Client: The target is VanZ family protein, from Chlorobiales; what we have may be one domain of it.
Target sequence: MSKKFWINQFPAILAALTIFVLSSIHGDSFPKVESMFAMDKLVHSVMYAGFTFVINHAFYHQNRYSYLKQNWIICSMLAAILFGISDETHQFFVPHRSCDVMDLNADLLGIFFATFVFWRFPTKKI
Starting binder, a 68-residue minibinder: DEKKKKLKKLIKKFLFKIKLEIIEFLIELIAAMYDGDEKKFIKATKKFIKELIRLIKEYKRKVKKVKQ

Predicted structure:
């Protein structure tokens, strides 16, 4: 019975766990002028856009929690924003690391962009 | 020392490769979502898990070489 529910939720959960583990390891301060660091921030932004899109899909198409479906825009955006904030806050408590506000700004742009695209072009139920 | 610098470089490369795999995974999922194709959806998830395991094994092997 819940197999179809978990099929739509599991990829988002897996992505969230992978991103969180990566953030826990990735705590060294890097020079901003290195092109590898600039590409890393772009990759981070794209990753959050895709992550948010999967959450949009999960909340939009599930029938278990009517509140999440009815308010999928707000709920999915808040979930992604809170995850992004917790991810950046976690990095703040690591010695010799700085919280990078540019990562959070990039996350927010990705979240808004993904949610707008989903609103305009919603996916099909799996 | 030199080993510590080498290990830092290895983990940076490993983390970047994982981020790229996440993006590929998400792209494949989104494509499956628009097609409404459950088989593509499951296949993307299985592929992602396989690639993560492969990258982790590669990372562990390279770390072992540096520590020798």
Everything discussed here, structures and binding effects alike, comes from computation; nothing has been measured in the lab.

Client: The first round makes two edits on the binder's first helix, L29F and Y34L. One adds an aromatic ring, the other removes one. How do they alter the interaction between binder and target?

Consultant: The predicted interaction is diminished, so the starting design remains the current lead. The model can't settle on a trustworthy placement for the binder, either before or after the edits. With no reliable contacts to compare, the drop has no structural explanation, and it can't be assigned to either edit.

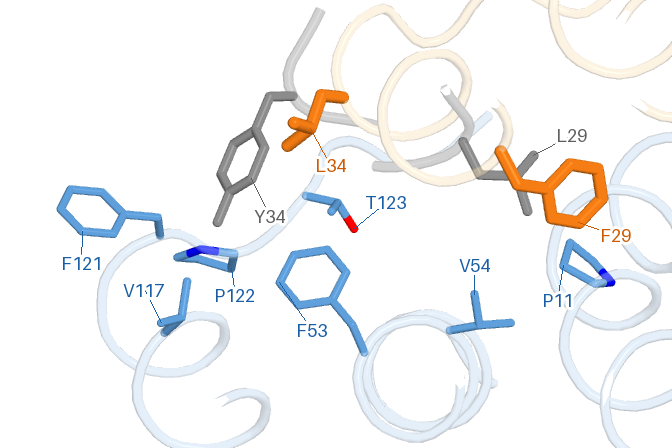
L29F and Y34L on the binder, old side chains in gray and new ones in orange, with target residues including P11, F53, F121 and T123 in blue. In every panel, a dashed line is a polar contact in that particular model; the text goes by what most predictions agree on, which may be fewer bonds.

Client: Next come L26R and L29A on helix 1, with F48H on helix 2. All three replace large greasy side chains, one with a charge. With them engineered into the binder, is it gain, loss, or no real change in binding?

Consultant: No real change is predicted, and the starting design stays in place. That isn't evidence that these positions are unimportant. The binder still has no dependable modelled position, so we can't tell what leucine or phenylalanine did there, or what their replacements do.

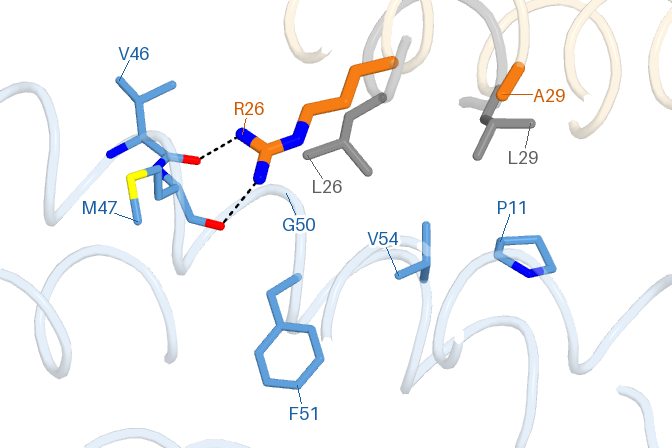
L26R and L29A, drawn with target residues including P11, M47, G50 and V54.

Client: I56L is a single edit on helix 2, exchanging one greasy side chain for another of the same size. What change in predicted affinity results?

Consultant: Predicted affinity holds steady, and the lead is unchanged. Isoleucine and leucine differ in shape but hardly in character, which may be why little happens. Again, there is no reliable pose to show whether residue 56 meets the target at all.

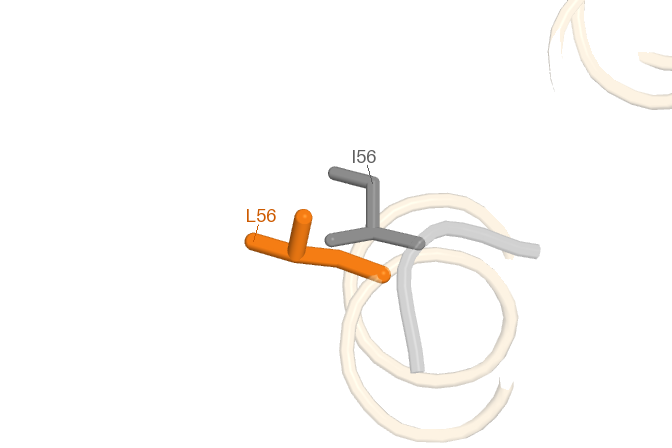
I56L on the binder, with no target residue close enough to be drawn.

Client: Near the start of helix 1, K8Y trades a positive charge for an aromatic ring. Can I order it without worrying about losing binding?

Consultant: Yes, binding is expected to hold steady, though it doesn't improve, so the edit isn't carried forward. The model still offers no trustworthy contacts for either lysine or tyrosine, so the contacts can't explain the result.

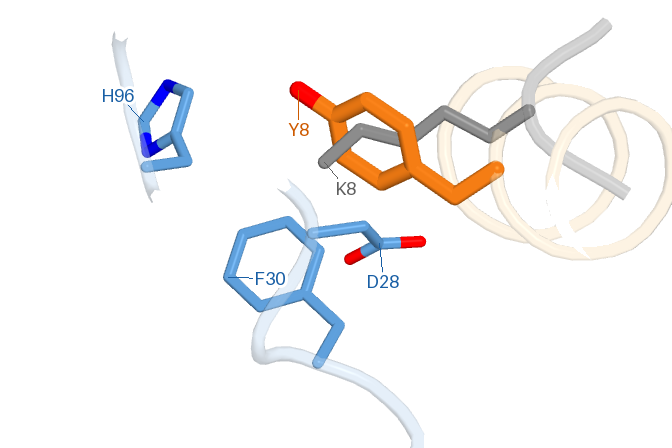
K8Y, drawn with the target's D28, F30 and H96.

Client: Position 8 comes up again, this time as K8E, which reverses the charge. It is paired with F41V, a smaller greasy side chain on helix 2. Is it true that the pair would leave binding to the target unaffected?

Consultant: No, binding is predicted to rise, and the edited binder becomes the current lead. It also has contacts we can read: V41 rests against the target's I7, while E8 only brushes F30. The valine's greasy contact may help, but the two edits came together and the earlier pose was unreliable, so neither can claim the gain.

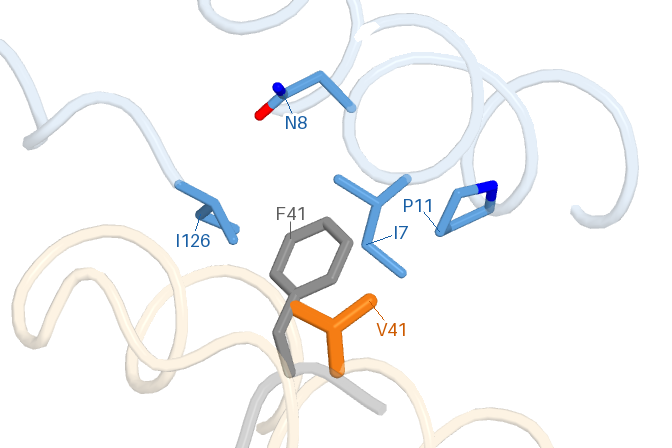
F41V, drawn with the target's I7, N8, P11 and I126.

Client: L26Q puts a polar side chain on helix 1, and T45L puts a greasy one on helix 2. How do they alter the interaction?

Consultant: They leave the predicted interaction essentially unaltered, and the lead stands. L26 sat against the target's G50 and F51. Q26 touches M47 and G50 instead, and its side chain hydrogen-bonds to the backbone of M47. That new bond may offset the lost greasy contact. T45 grazed P11 and L14; L45 does little more, grazing F10 and L14. Elsewhere, the binder's I22 lets go of I19.

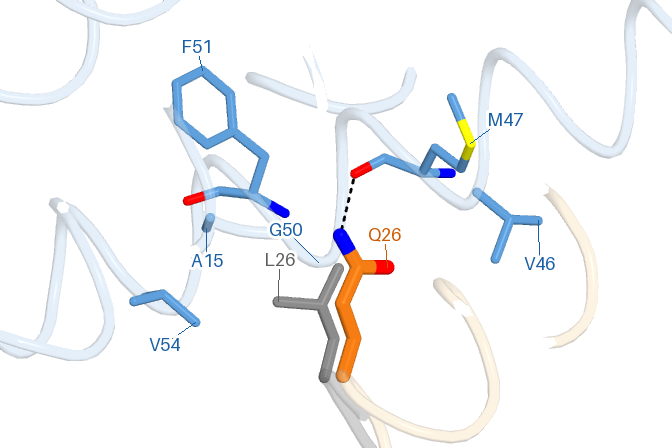
L26Q, drawn with target residues including A15, M47, G50 and F51.

Client: I22F stands alone, enlarging a greasy side chain in the middle of helix 1. Gain, loss, or no real change in binding?

Consultant: A gain is predicted, and I22F joins the lead. Isoleucine already touched the target's T18, I19 and M47; phenylalanine keeps all three and adds A15. The larger ring probably covers more of this greasy surface. The gain comes even though the binder's L15 loses L22 and its L26 loses F51. As the only edit, I22F can take the credit.

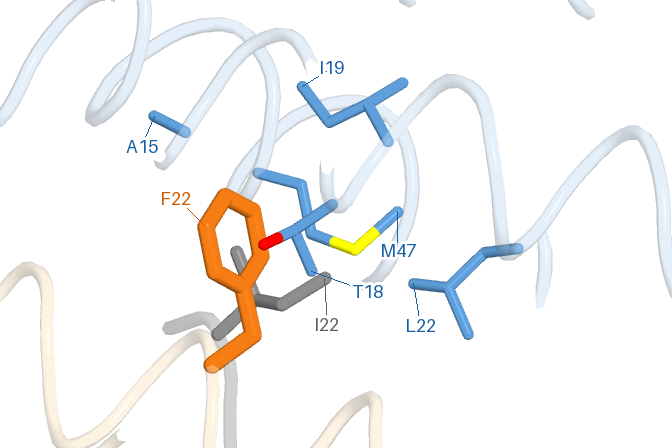
I22F, drawn with the target's A15, T18, I19, L22 and M47.

Client: K19N shortens a charged side chain on helix 1, and G36I adds bulk in the loop between the helices. What happens to predicted affinity?

Consultant: Predicted affinity falls, so neither edit is kept. K19 packed against the target's L22, V43 and M47 and formed a salt bridge with D40. N19, shorter and uncharged, only skims L22 and M47. I36 gains firmer contact with K124 and I126, but nearby M33 loses its backbone hydrogen bond to K124. Losing the salt bridge is a likely cause, though the round doesn't separate the two edits.

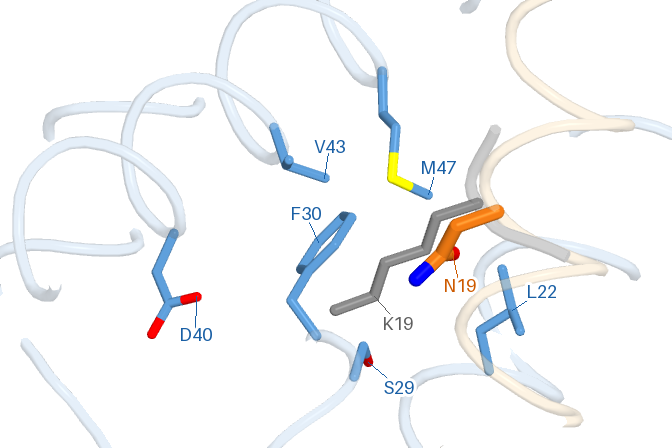
K19N, drawn with target residues including L22, D40, V43 and M47.

Client: Two helix 1 edits move bulk around: L15F adds a ring and F22V removes one. Can I order the pair without worrying about losing binding?

Consultant: No, binding likely drops, and the lead keeps L15 and F22. F15 reaches further than leucine did, touching the target's L22 and H26 as well as I25. V22, however, keeps only T18 and M47, giving up A15 and I19. Valine is probably too small to cover the patch that phenylalanine fills, although L15F may contribute to the loss.

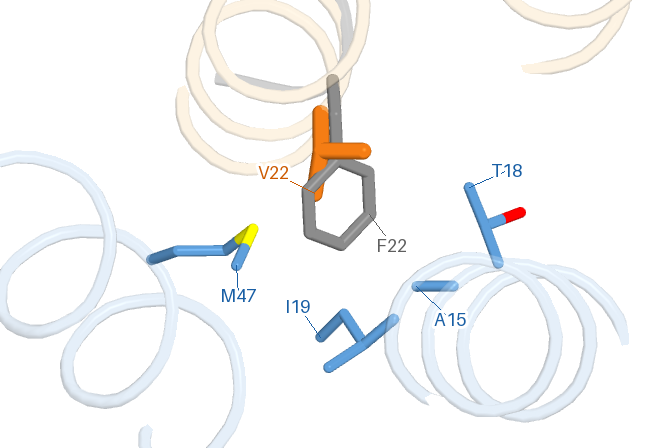
F22V, drawn with the target's A15, T18, I19 and M47.

Client: F22Q, M33L and Y34M all fall on helix 1. Is it true that together they would leave binding unaffected?

Consultant: No, binding is predicted to drop, and the lead is unchanged. Q22 hydrogen-bonds to the backbone of the target's A15 but packs only on T18. L33 keeps H57 and T123, losing V54 and the backbone hydrogen bond to K124. M34 still touches F53, F121 and T123, without tyrosine's hydrogen bond to the backbone of F121. A polar side chain at 22 probably suits that greasy patch poorly, but three edits share the result.

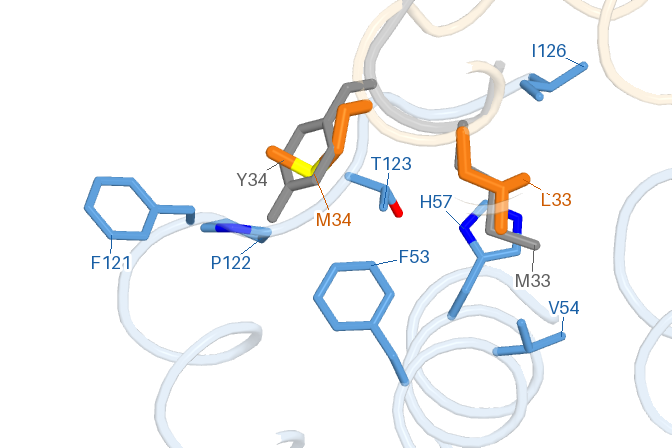
Y34M and M33L, drawn with target residues including F53, V54, H57, F121 and T123.

Client: L26N makes a greasy position polar, while Y34W enlarges an aromatic one near the end of helix 1. How do they alter the interaction?

Consultant: The predicted interaction is about as strong as before, so the lead doesn't move. N26 keeps the target's G50 but loses M47. W34 holds on to F53, F121, T123 and the hydrogen bond to F121's backbone, and its larger ring adds V117. The extra contact may make up for what position 26 gives away.

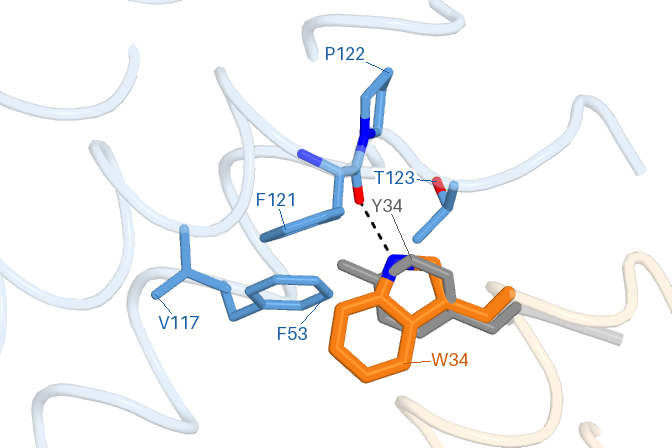
Y34W, drawn with the target's F53, V117, F121, P122 and T123.

Client: Position 26 now gets a ring, as L26F, alongside another M33L. Gain, loss, or no real change?

Consultant: No real change is predicted, and neither edit is adopted. F26 touches the target's A15, M47, G50, F51 and V54, where leucine had only M47 and G50. Against that, L33 again loses V54 and the backbone hydrogen bond to K124, and the binder's I23 loses M47. These losses may cancel the added greasy contact.

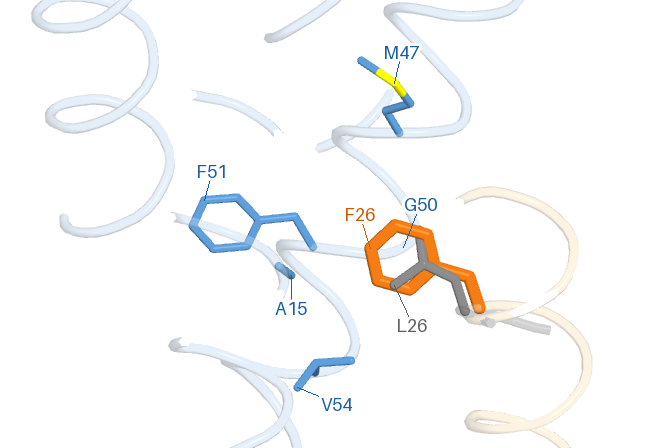
L26F, drawn with the target's A15, M47, G50, F51 and V54.

Client: I11L is a lone, conservative edit on helix 1. What does it do to predicted affinity?

Consultant: Predicted affinity holds steady, leaving the lead as it was. Either side chain rests on the target's I25. They are equally greasy and equal in size, so a near-tie is unsurprising.

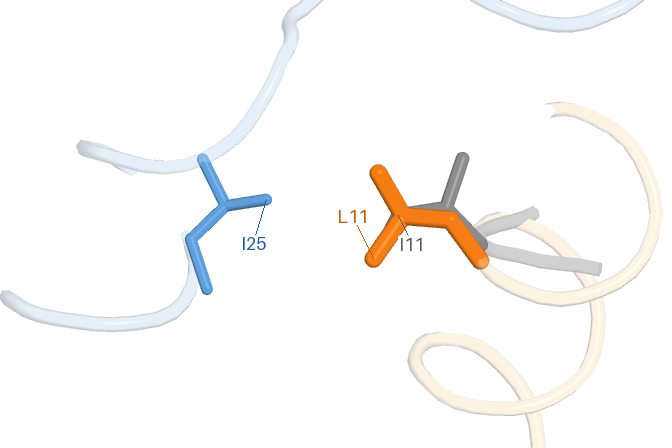
I11L, drawn with the target's I25.

Client: F25I trims a ring on helix 1, and I30R brings in a positive charge further along. Can I order both without worrying about losing binding?

Consultant: Yes, binding should hold steady by prediction, but with no gain the lead remains. F25 merely grazed the target's L14, and I25 has no lasting contact. R30 still packs on F53, perhaps through the greasy part of its long side chain. Several neighbours shift as well: the binder's Y34 loses F53, for example, while its M33 gains P11.

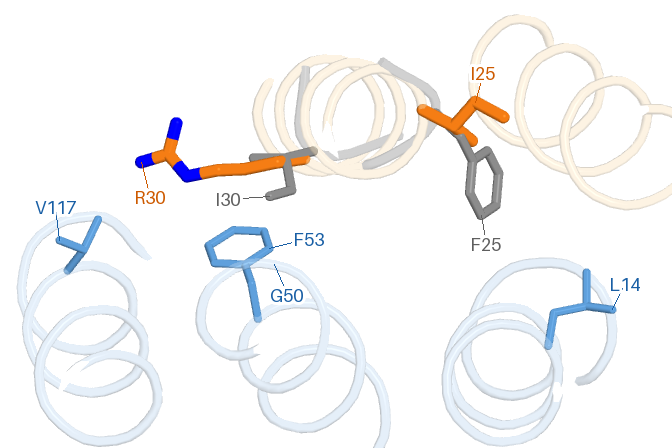
I30R and F25I, drawn with the target's L14, G50, F53 and V117.

Client: Y34L returns, now with V41I and I49F on helix 2. Is it true that this trio would leave binding unaffected?

Consultant: Yes, essentially unaffected by prediction, and the lead carries on unedited. L34 keeps the target's F53 and T123 but loses F121, including the hydrogen bond to its backbone. I41 sits more firmly on I7 than valine did, and F49 stays on L14 just as isoleucine did. The better contact at 41 may balance the loss at 34.

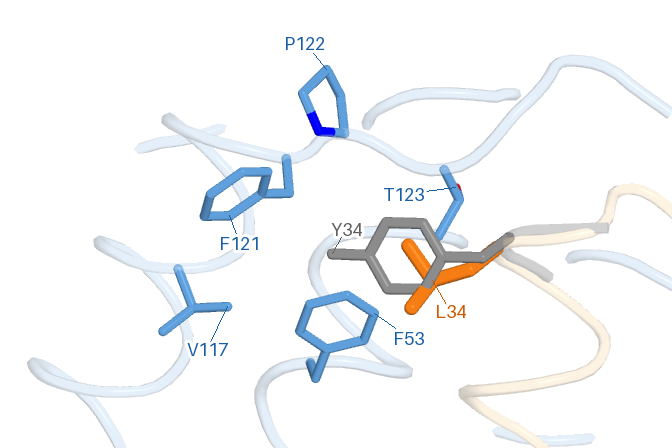
Y34L, drawn with the target's F53, V117, F121, P122 and T123.

Client: K12F swaps a charge for a ring on helix 1, and I30V shaves a little off a greasy side chain. How do they alter the interaction?

Consultant: They leave it unaltered as far as the model can tell, so the lead holds. K12 packed on the target's P31; F12 adds F30 and M36. V30 stays on F53, like isoleucine before it. The extra aromatic contact brings no predicted benefit, and the contacts don't show why.

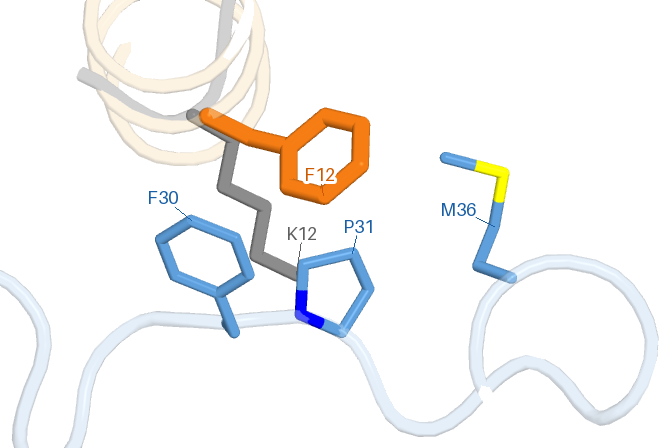
K12F, drawn with the target's F30, P31 and M36.

Client: F22M and L26R change the middle of helix 1, and E38Q removes a negative charge at the start of helix 2. Gain, loss, or no real change?

Consultant: A large loss is predicted, and the lead is kept. The modelled placement itself becomes unreliable. Before the edits, F22 covered the target's A15, T18, I19 and M47, L26 touched M47 and G50, and E38 formed a salt bridge with K4. Placing arginine's charge against a greasy surface is a plausible culprit, but the edits can't be separated.

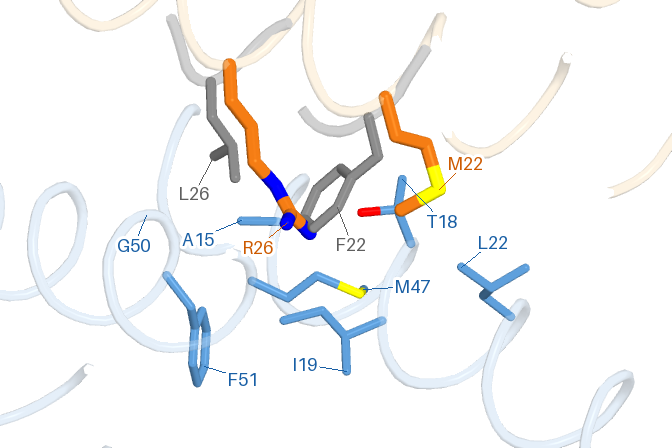
F22M and L26R, drawn with target residues including A15, I19, M47 and G50.

Client: Y34L appears once more, this time with T45I on helix 2. What change in predicted affinity results?

Consultant: Predicted affinity rises, and both edits enter the lead. L34 keeps only the target's T123, losing F53 and F121. I45 stays on F10 and adds L14, a greasy match that may outweigh the loss. The binder's E38 and V41 also gain I126. Y34L brought no gain in its earlier rounds, which hints at T45I, but no round tests T45I alone.

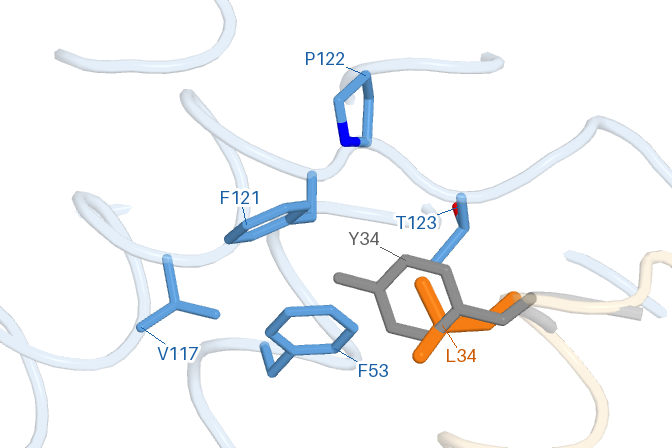
Y34L, drawn with the target's F53, V117, F121, P122 and T123.

Client: F14T and L15V reduce bulk on helix 1, and K62L swaps a charge for a greasy side chain far along helix 2. Can I order all three without worrying about losing binding?

Consultant: Yes, binding should improve by prediction, and the trio joins the lead. V15 keeps the target's I25 and adds G27. Positions 14 and 62 have no lasting target contact before or after. Elsewhere, the binder's E8 settles on F30, K12 hydrogen-bonds to the backbone of P31, and K19 adds a salt bridge with D28. Those gains may explain the rise, but not which edit brings it about.

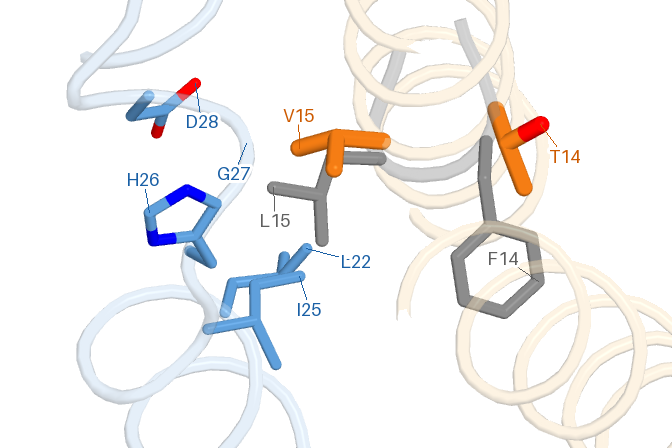
L15V and F14T, drawn with the target's L22, I25, H26, G27 and D28.

Client: Where does that leave the design?

Consultant: That lead is the overall best, predicted to bind far better than the start, with a confident modelled interface. It carries K8E, F14T, L15V, I22F, Y34L, F41V, T45I and K62L.
Final design: DEKKKKLEKLIKKTVFKIKLEFIEFLIELIAAMLDGDEKKVIKAIKKFIKELIRLIKEYKRLVKKVKQ

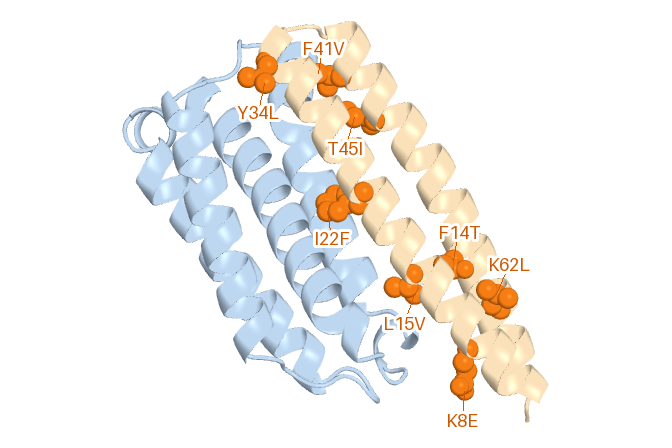
The whole final complex, target in pale blue and binder in pale orange, with the side chains that differ from the start shown as orange spheres.

Client: So what does this target want from a binder?

Consultant: The predictions favor a greasy helix 1 with a few well-placed charges. Position 22 is the clearest case: phenylalanine covers the target's A15, T18, I19 and M47 and beats isoleucine on its own. Valine, glutamine and methionine all appear in losing rounds, though always with other edits.

Position 19 favors lysine, whose charge pairs with the target's D28 and D40; asparagine came with a loss, alongside G36I. Position 38 favors glutamate, facing K4. On helix 2, compact greasy side chains suit 41 and 45, where valine meets I7 and I126 and isoleucine meets F10. Valine also serves at 15, against I25 and G27.

Other positions are more forgiving. Glutamine, asparagine and phenylalanine at 26 all came out level with leucine, in mixed rounds. Position 34 accepts leucine or tryptophan in some combinations, and 30 tolerates valine or arginine.

What to avoid is shrinking or polarizing position 22, dropping the charges at 19 and 38, and, more tentatively, putting arginine at 26. Nor should extra contact be taken as a promise of tighter binding: the larger rings at 12 and 26 touched more of the target without any predicted gain.